# Editing an antibody Fv against COG2929

The target was COG2929 from an Anaerolineales bacterium, possibly a single domain of the protein.

Target sequence: MNEIYHYQGINFEWDAEKDYHNQKKHGVQFRSACDLFFDPFLMTDEDWFVEGERRHHVIGITKNWQIMFVAFVWRGETIRLISARIATNIERKRYERG

Starting Fv, with heavy and light chains each numbered sequentially: VH: EVQLQESGPGLVQPSQSLSITCTVSGFSFKLVLVHWVRQSPGKGLEWLGVIAQNDATFYNAAFISRLSISKDNSKSQVFFKMNSLQTNDTAIYFCVRTVLGRVEFQYWGQGTLVTVSA VL: DVLMTQTPLSLPVSLGDQASISCRSSQTLIGFLGNNQLEWYLQKPGQSPKLLIYKASTRFSGVPDRFSGSGSGTDFTLKISRVEAADLGVYYCFQNLKRPYTFGGGTKLEIK

Modelled complex:
């Protein structure tokens, strides 16, 4: 089931079951990861095409000073979250060196 | 299709300021990043700076003392201003649009020639 | 700043020839997921640059397969297997890993 979340003028969406499993596995709700996309210091890299969609990975910081690793795809002008977690120490150091 | 168009003065005298407007159509403007690149015979292609999310700006250190980038989301316009022009600032100036996750420079404006001469 | 060095500066060819253009960076261009943040652009006279290759080797949509990119880290190559008239112009490599983003000096592909 898709959840839709409007935040700072942008539509975000995700599969509710994936959000639940992501929360159990990583302790992160997708909703809490959305403000990361407004971090102008986002580090981006593309993983590959998955089922005909270009999947993106970013490392960024939230308002609560958490550095997170997030996977997403574009669906038109909507950001669809795929996974979200706290960055590993290696990923955090990469973000901080920038 | 995404379209960008620069609008600038053409001719500028030394020590004056340059102002260029980039009009961007298409994608939601809030997650658009707009870069500025110039091309000159002496230095080739140079990245000048970018305006990103939350109106954050990042400038090439060589230009930071005289460069200002701002935007108006309601008009889908980005404003480029550079002070204290000299003749070696003569170049074609481009705006370039990117979005989150797609960092390659796919969408360029046509460029606007700015000539700095007395 | 990351210095991008292209060779040659000028590459005269006959139509149908193979062409090879080199780009070297002063620092590794490998991003945090292991992808090379290196792009190739073609600029034809009177036009803005057009994207050919991103991530060092991925052809952009609509780019003919006679264009191929290769290399990793600091050394990169663009190859054109059979040059056509439409391929003439100036080729630029570009890094977008570290600000300020920087271009190579260009390689002019022209008729002998």
């Amino acid at each position: 089931m898709n959840e839709i979340y409007h935040y700072q003028g942008i539509n975000f969406e995700w599969d509710a079951e994936k959000d639940y499993h992501n929360q159990k596995k990583h302790g992160v709700q997708f909703r809490s990861a959305c403000d990361l996309f407004f971090d102008p210091f986002l580090m981006t890299d593309e993983d590959w095409f998955v089922e005909g969609e270009r999947r993106h990975h970013v490392i960024g910081i939230t308002k609560n000073w958490q550095i997170m690793f997030v996977a997403f795809v574009w669906r038109g002008e909507t950001i669809r979250l795929i996974s979200a977690r706290i960055a590993t120490n290696i990923e955090r150091k990469r973000y901080e060196r920038g | 299709e995404v379209q960008l168009q620069e609008s600038g003065p053409g001719l500028v005298q030394p020590s004056q300021s340059l102002s260029i407007t980039c009009t961007v159509s298409g994608f939601s403007f809030k997650l658009v990043l707009v870069h500025w690149v110039r091309q000159s015979p002496g230095k080739g292609l140079e990245w000048l700076g970018v305006i990103a999310q939350n109106d954050a700006t990042f400038y090439n250190a060589a230009f930071i003392s005289r460069l200002s980038i701002s935007k108006d989301n309601s008009k889908s316009q980005v404003f480029f201003k550079m002070n204290s022009l000299q003749t070696n600032d003569t170049a074609i100036y481009f705006c370039v649009r990117t979005v989150l996750g797609r960092v390659e420079f796919q969408y360029w404006g046509q460029g606007t020639l700015v000539t700095v001469s007395a | 700043d990351v210095l991008m060095t292209q060779t040659p500066l000028s590459l005269p060819v006959s139509l149908g020839d193979q062409a090879s253009i080199s780009c070297r960076s002063s620092q590794t261009l490998i991003g945090f997921l292991g992808n090379n943040q290196l792009e190739w652009y073609l600029q034809k006279p009177g036009q803005s640059p057009k994207l050919l290759i991103y991530k060092a080797s991925t052809r952009f949509s609509g780019v003919p397969d006679r264009f191929s990119g290769s290399g990793s880290g600091t050394d990169f190559t663009l190859k054109i297997s059979r040059v056509e008239a439409a391929d003439l112009g100036v080729y630029y490599c570009f890094q977008n890993l570290k600000r300020p983003y920087t271009f190579g000096g260009g390689t002019k592909l022209e008729i002998k």

Every structure and effect on binding described here came from computation, not experiment.

## 1. CDR-H2 and CDR-L1

Binding was examined for heavy Phe58His/light Phe32Trp, and the prediction was a large loss relative to the baseline, the best design so far. Heavy Phe58 had packed against target Pro40 and Phe41, and light Phe32 against a patch including target Met43, Ile59 and Phe69. The mutant could not be placed reliably, so the contacts could not show whether polar histidine or bulky tryptophan was responsible.

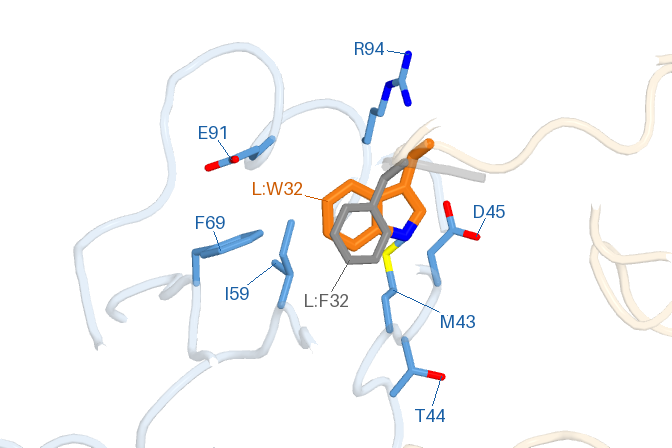
Light Phe32Trp near target Met43, Ile59 and Phe69, with the old side chain gray, the new one orange and target residues blue. In every panel, a dashed line is a polar contact in that particular model; only those that persist from model to model count as bonds in the text.

## 2. CDR-H3

The takeaway for heavy Gly101Asp/Glu104Ser was that predicted binding deteriorated sharply. Glycine's backbone had hydrogen-bonded to target His56. Aspartate bonded to target Thr44, His56 and Trp74, but brought negative charge near target Glu46. Serine gave up the salt bridge to target Arg54, and heavy Leu100 lost its backbone bond to target Trp74. These costs probably outweighed the new bonds.

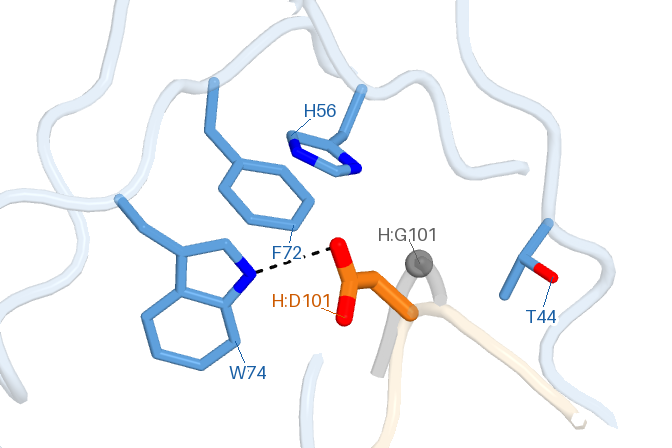
Heavy Gly101Asp with target Thr44, His56, Phe72 and Trp74.

## 3. CDR-H1 and CDR-H3

Under heavy Phe27Ser/Arg102Gln, interaction with the target was predicted to be strongly disfavoured. Phenylalanine had packed against target Trp74 and Glu77, whereas serine only grazed Glu77. Glutamine kept arginine's packing on target Arg54 and His56 without the like-charge pairing. Any electrostatic relief may have been overwhelmed by losing the aromatic ring.

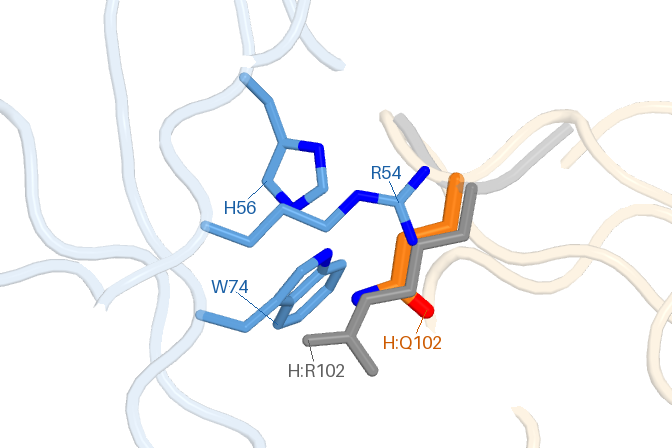
Heavy Arg102Gln with target Arg54, His56 and Trp74.

## 4. CDR-L1 and CDR-L3

Placed in the baseline, light Leu33Asn/Leu97Arg seemed highly unfavourable to modelled binding. Leu33 had packed against target Asp45, His57 and Phe69, with a backbone bond to Asp45, while Leu97 had no stable contact. No dependable binding mode emerged. Polar asparagine plausibly suited that patch poorly, though the arginine could also have contributed.

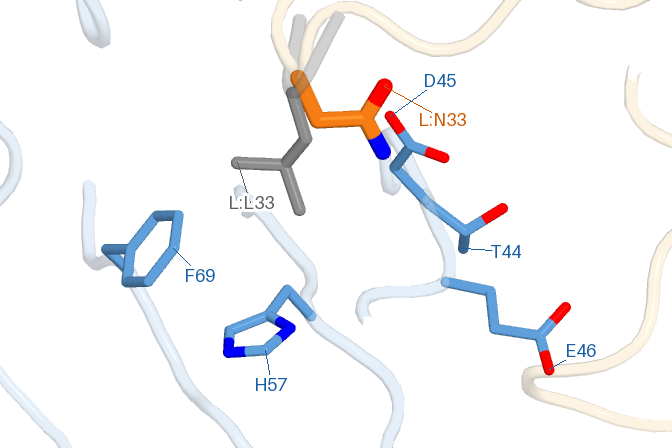
Light Leu33Asn, laid onto the earlier design's pose, with target Asp45, His57 and Phe69.

## 5. CDR-H1 and CDR-L1

For heavy Leu31Met/light Phe32Tyr, the computed result was a large loss against the baseline. Methionine retained leucine's contacts with target Ile10, Phe38 and Trp74 and also reached Ile79. Tyrosine lost phenylalanine's packing on target Thr44 and Val58, suggesting that its hydroxyl fitted this largely nonpolar patch badly. Heavy Gln53 also lost contacts with target Phe38 and Asp39.

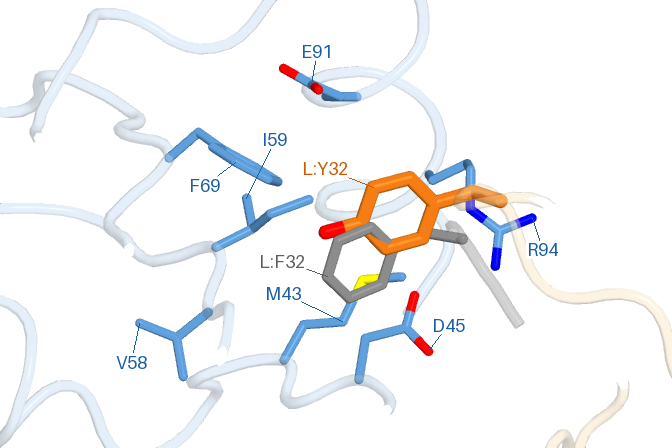
Light Phe32Tyr with target Met43, Val58, Ile59 and Phe69.

## 6. CDR-L2 and CDR-L3

With light Lys55Leu/Arg99Lys, predicted binding fell steeply. Lys55 had formed a salt bridge with target Asp45, which leucine cannot do, and Arg99 had only brushed target Pro40. Removing a positive charge beside an acidic stretch was a plausible cause, but the mutant's placement was too uncertain to confirm it.

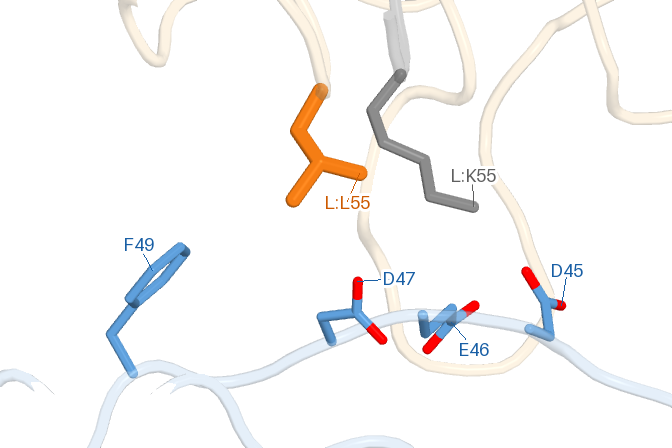
Light Lys55Leu with target Asp45, Glu46 and Asp47.

## 7. CDR-H1 and CDR-H2

Under heavy Lys30Asn/Asn54Leu, interaction with the target was predicted to be favoured. Lysine had merely skimmed target Gln8, Gly9 and Ile10, whereas the shorter asparagine bonded to the Gly9 backbone and packed against Ile10. Leu54 gave up a hydrogen bond to the target Phe38 backbone and made only slight contact. Elsewhere, heavy Leu100 reached target Phe72 and light Phe32 reached target His57. The added contacts may have outweighed those lost, and both edits entered the baseline.

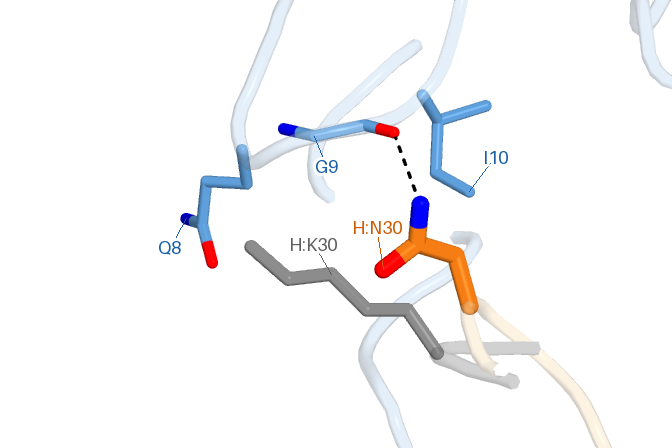
Heavy Lys30Asn with target Gln8, Gly9 and Ile10.

## 8. CDR-H3 and CDR-L1

Heavy Gly101Phe/light Gly31Ser appeared unfavourable to computed binding. Heavy Phe101 traded glycine's bond to target His56 for one to Thr44 and packed against target Phe37, Leu42 and Phe72. Neighbouring heavy Leu100 lost the first two of those packing contacts, so the ring seemed to compete for an occupied site. Light Ser31 turned faint contacts with target Asp45 and Arg94 into hydrogen bonds, without rescuing the pair.

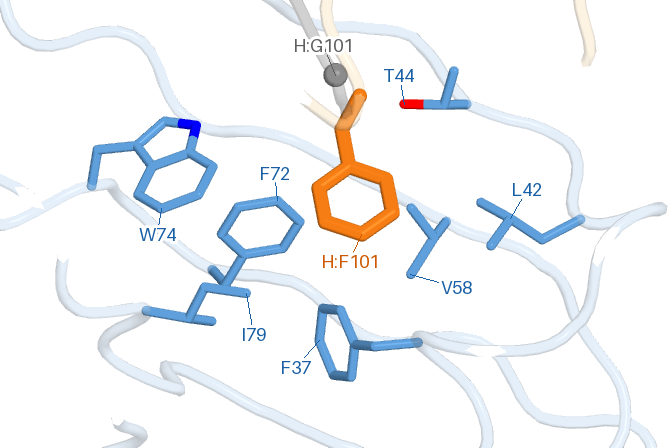
Heavy Gly101Phe with target Phe37, Leu42 and Phe72.

## 9. CDR-H1 and CDR-L1

Heavy Ser28Thr/light Leu33Ile gave a predicted loss of binding relative to the baseline. Threonine lost the backbone bond that serine had made to target Glu77. Isoleucine preserved leucine's contacts and added target Asp47, but light Asn35 lost its bond to target Asp45. Both new side chains branch close to the backbone, which may have disturbed these loop hydrogen bonds.

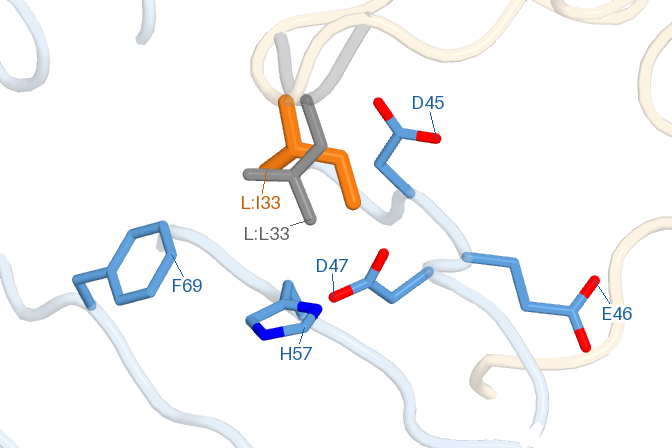
Light Leu33Ile with target Asp45, Asp47, His57 and Phe69.

## 10. CDR-H3 and CDR-L1

The takeaway for heavy Leu100Ile/light Gln37His was that modelled binding improved. Like leucine, isoleucine packed against target Phe37, Leu42 and Phe72 and made a backbone bond to Trp74. Histidine kept glutamine's hydrogen bond to target Asp45 and added packing against it. Heavy Gln53 also regained a bond to the target Asp39 backbone. A snugger fit was plausible, though neither edit could be credited alone. Both were carried forward.

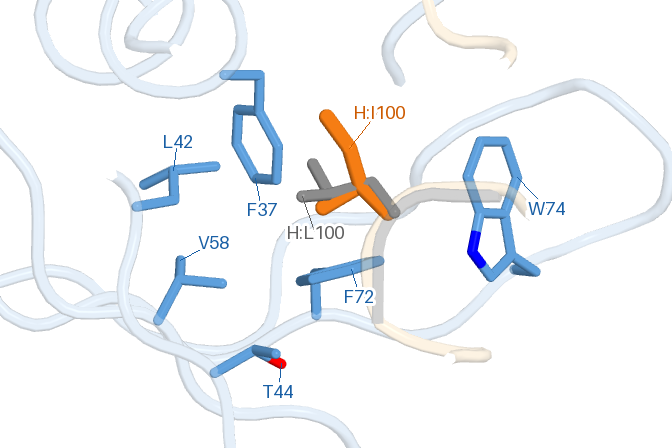
Heavy Leu100Ile with target Phe37, Leu42, Phe72 and Trp74.

## 11. CDR-H2 and CDR-L1

Under heavy Gln53Asn/light Phe32Tyr, the computed interaction was heavily disfavoured. Asparagine kept glutamine's bond to the target Phe37 backbone, but lost the Asp39 bond and the packing on Phe38. Tyrosine reached target Glu91 while losing Met43, Thr44 and His57. This second loss involving light Tyr32 strengthened the inference that its patch preferred an unsubstituted ring.

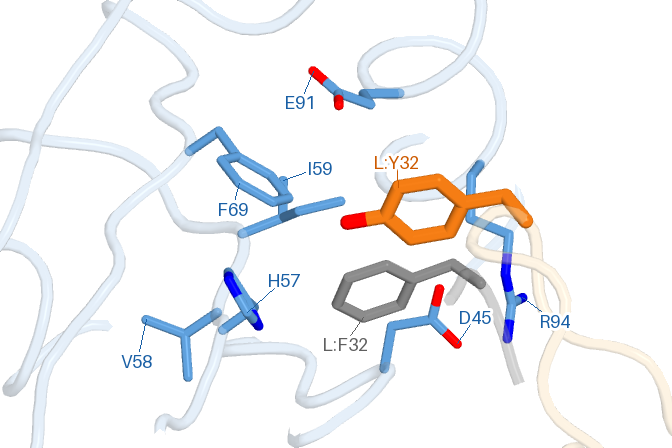
Light Phe32Tyr with target His57, Ile59, Phe69 and Glu91.

## 12. CDR-H3 and CDR-L3

Heavy Gly101Lys/light Arg99Lys seemed very unfavourable to predicted binding. Glycine's backbone had bonded to target His56, and arginine had lain at the edge of target Pro40. No trustworthy complex was obtained. A long, charged side chain may have crowded heavy position 101, but light Arg99Lys had also appeared in the unplaceable sixth mutant and could not be cleared.

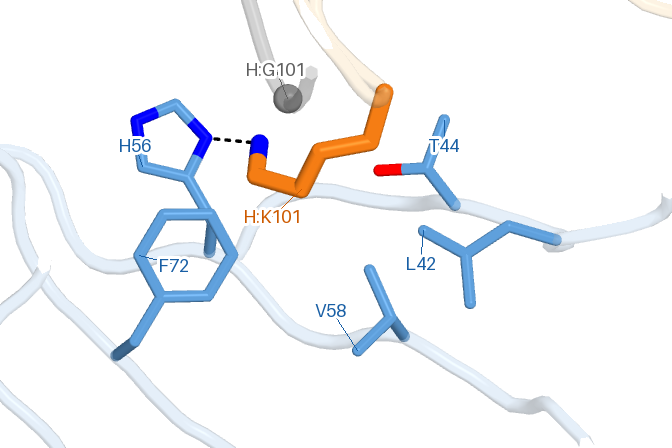
Heavy Gly101Lys with target Leu42, Thr44, His56 and Phe72.

## 13. CDR-H3

For heavy Gly101Glu/Arg102Tyr, the modelled result was a large drop from the baseline. Glutamate packed against target Leu42 and swapped glycine's bond to His56 for one to Thr44. Tyrosine replaced arginine's like-charge pairing with a hydrogen bond to target Arg54, and packed on Glu46 and His56 instead of Trp74. Heavy Ile100 lost its backbone bond to target Trp74, again suggesting that the loop accommodated a side chain at 101 poorly.

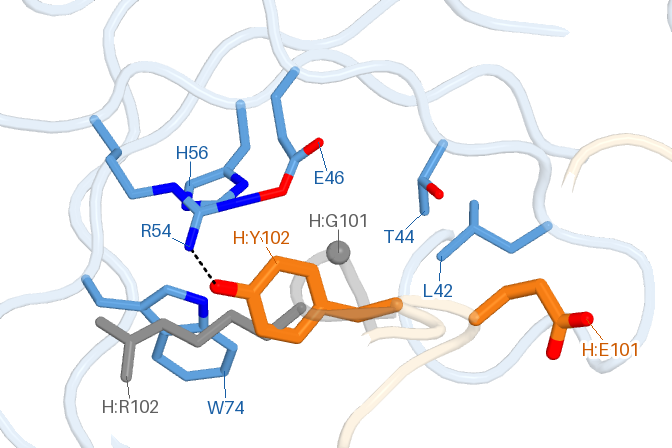
Heavy Arg102Tyr and Gly101Glu with target Leu42, Thr44, Arg54 and His56, the old binder laid onto the new pose.

## 14. CDR-H3 and CDR-L1

With heavy Ile100Leu/light His37Lys, predicted binding deteriorated. The restored leucine contacted the same target residues as isoleucine. Lysine bonded to the target Thr44 backbone, abandoning histidine's bond and packing with Asp45. The reversion may have contributed, but a positive charge apparently did not guarantee pairing with the nearby acid.

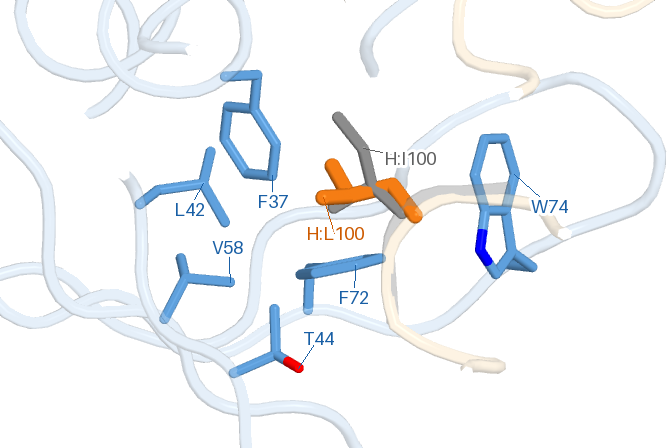
Heavy Ile100Leu with target Phe37, Leu42, Phe72 and Trp74.

## 15. CDR-H2

Under heavy Ala52Leu/Gln53Leu, interaction was predicted to be favoured. Leu52 packed against target Pro40, which alanine had scarcely reached. Leu53 surrendered glutamine's bonds to the target Phe37 and Asp39 backbone but kept its packing on Phe38, where heavy Leu54 now joined it. Read alongside Gln53Asn, this suggested that covering nonpolar surface mattered more here than hydrogen bonding. Both edits joined the baseline.

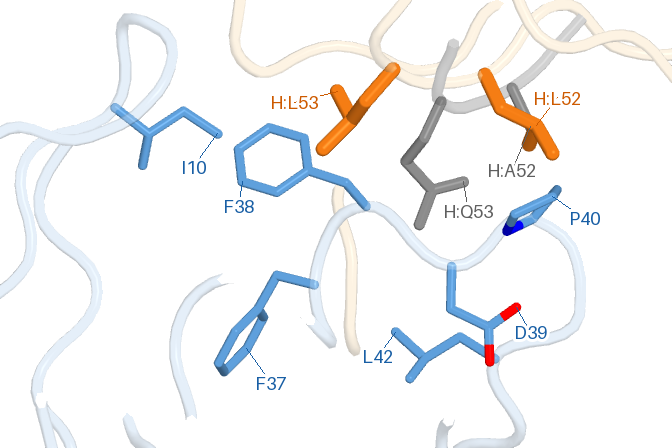
Heavy Gln53Leu and Ala52Leu with target Phe37, Phe38, Asp39 and Pro40.

## 16. CDR-H3 and CDR-L2

Heavy Val103Thr/light Thr58Ile seemed inconsequential for predicted binding. Heavy residue 103 only grazed target Thr44 in either form, and light residue 58 made no lasting contact before or after. Both probably lay too far out for polarity to matter, and the baseline was kept.

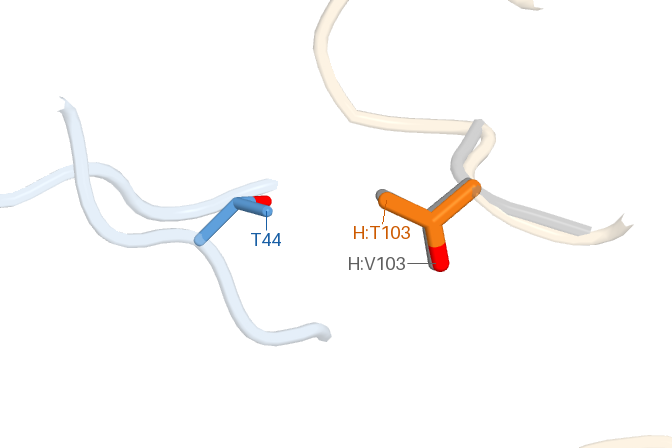
Heavy Val103Thr with target Thr44.

## The best design and what the predictions favoured

Mutant 15 was the best overall, with a confidently modelled interface and far better predicted binding than the start. It carried heavy Lys30Asn/Ala52Leu/Gln53Leu/Asn54Leu/Leu100Ile and light Gln37His.

Final sequence: VH: EVQLQESGPGLVQPSQSLSITCTVSGFSFNLVLVHWVRQSPGKGLEWLGVILLLDATFYNAAFISRLSISKDNSKSQVFFKMNSLQTNDTAIYFCVRTVIGRVEFQYWGQGTLVTVSA VL: DVLMTQTPLSLPVSLGDQASISCRSSQTLIGFLGNNHLEWYLQKPGQSPKLLIYKASTRFSGVPDRFSGSGSGTDFTLKISRVEAADLGVYYCFQNLKRPYTFGGGTKLEIK

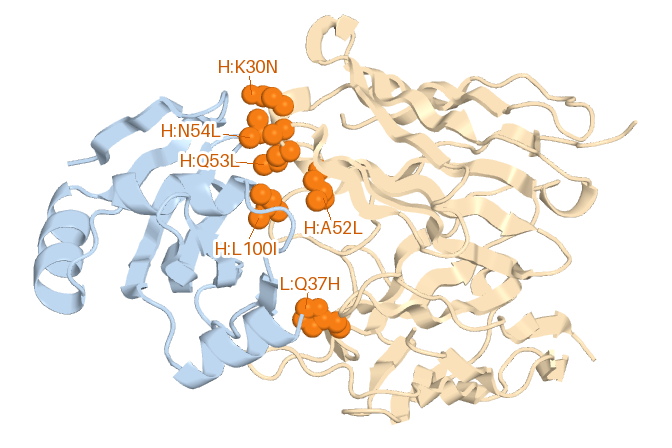
The final complex, with the target pale blue, the binder pale orange and side chains that differ from the start as orange spheres.

Because edits came in pairs, each positional preference remained an inference. The predictions favoured nonpolar cover at three sites: heavy leucines 52 to 54 and Phe58 over target Phe38, Pro40 and Phe41; heavy Ile100 against target Phe37, Leu42 and Phe72; and light Phe32 and Leu33 around target His57 and Phe69.

They also favoured well-placed polar partners. Light Asn35, His37 and Lys55 served target Asp45 and Glu46, heavy Glu104 paired with target Arg54, and heavy Asn30 and Ser28 bonded to target Gly9 and Glu77, respectively.

The changes to avoid were any side chain at heavy Gly101, a larger ring at light Phe32, small or polar replacements for heavy Phe27, heavy Phe58 or light Leu33, and removal of the salt-bridging charges. New contacts tended to disappoint when they displaced those a neighbour already made.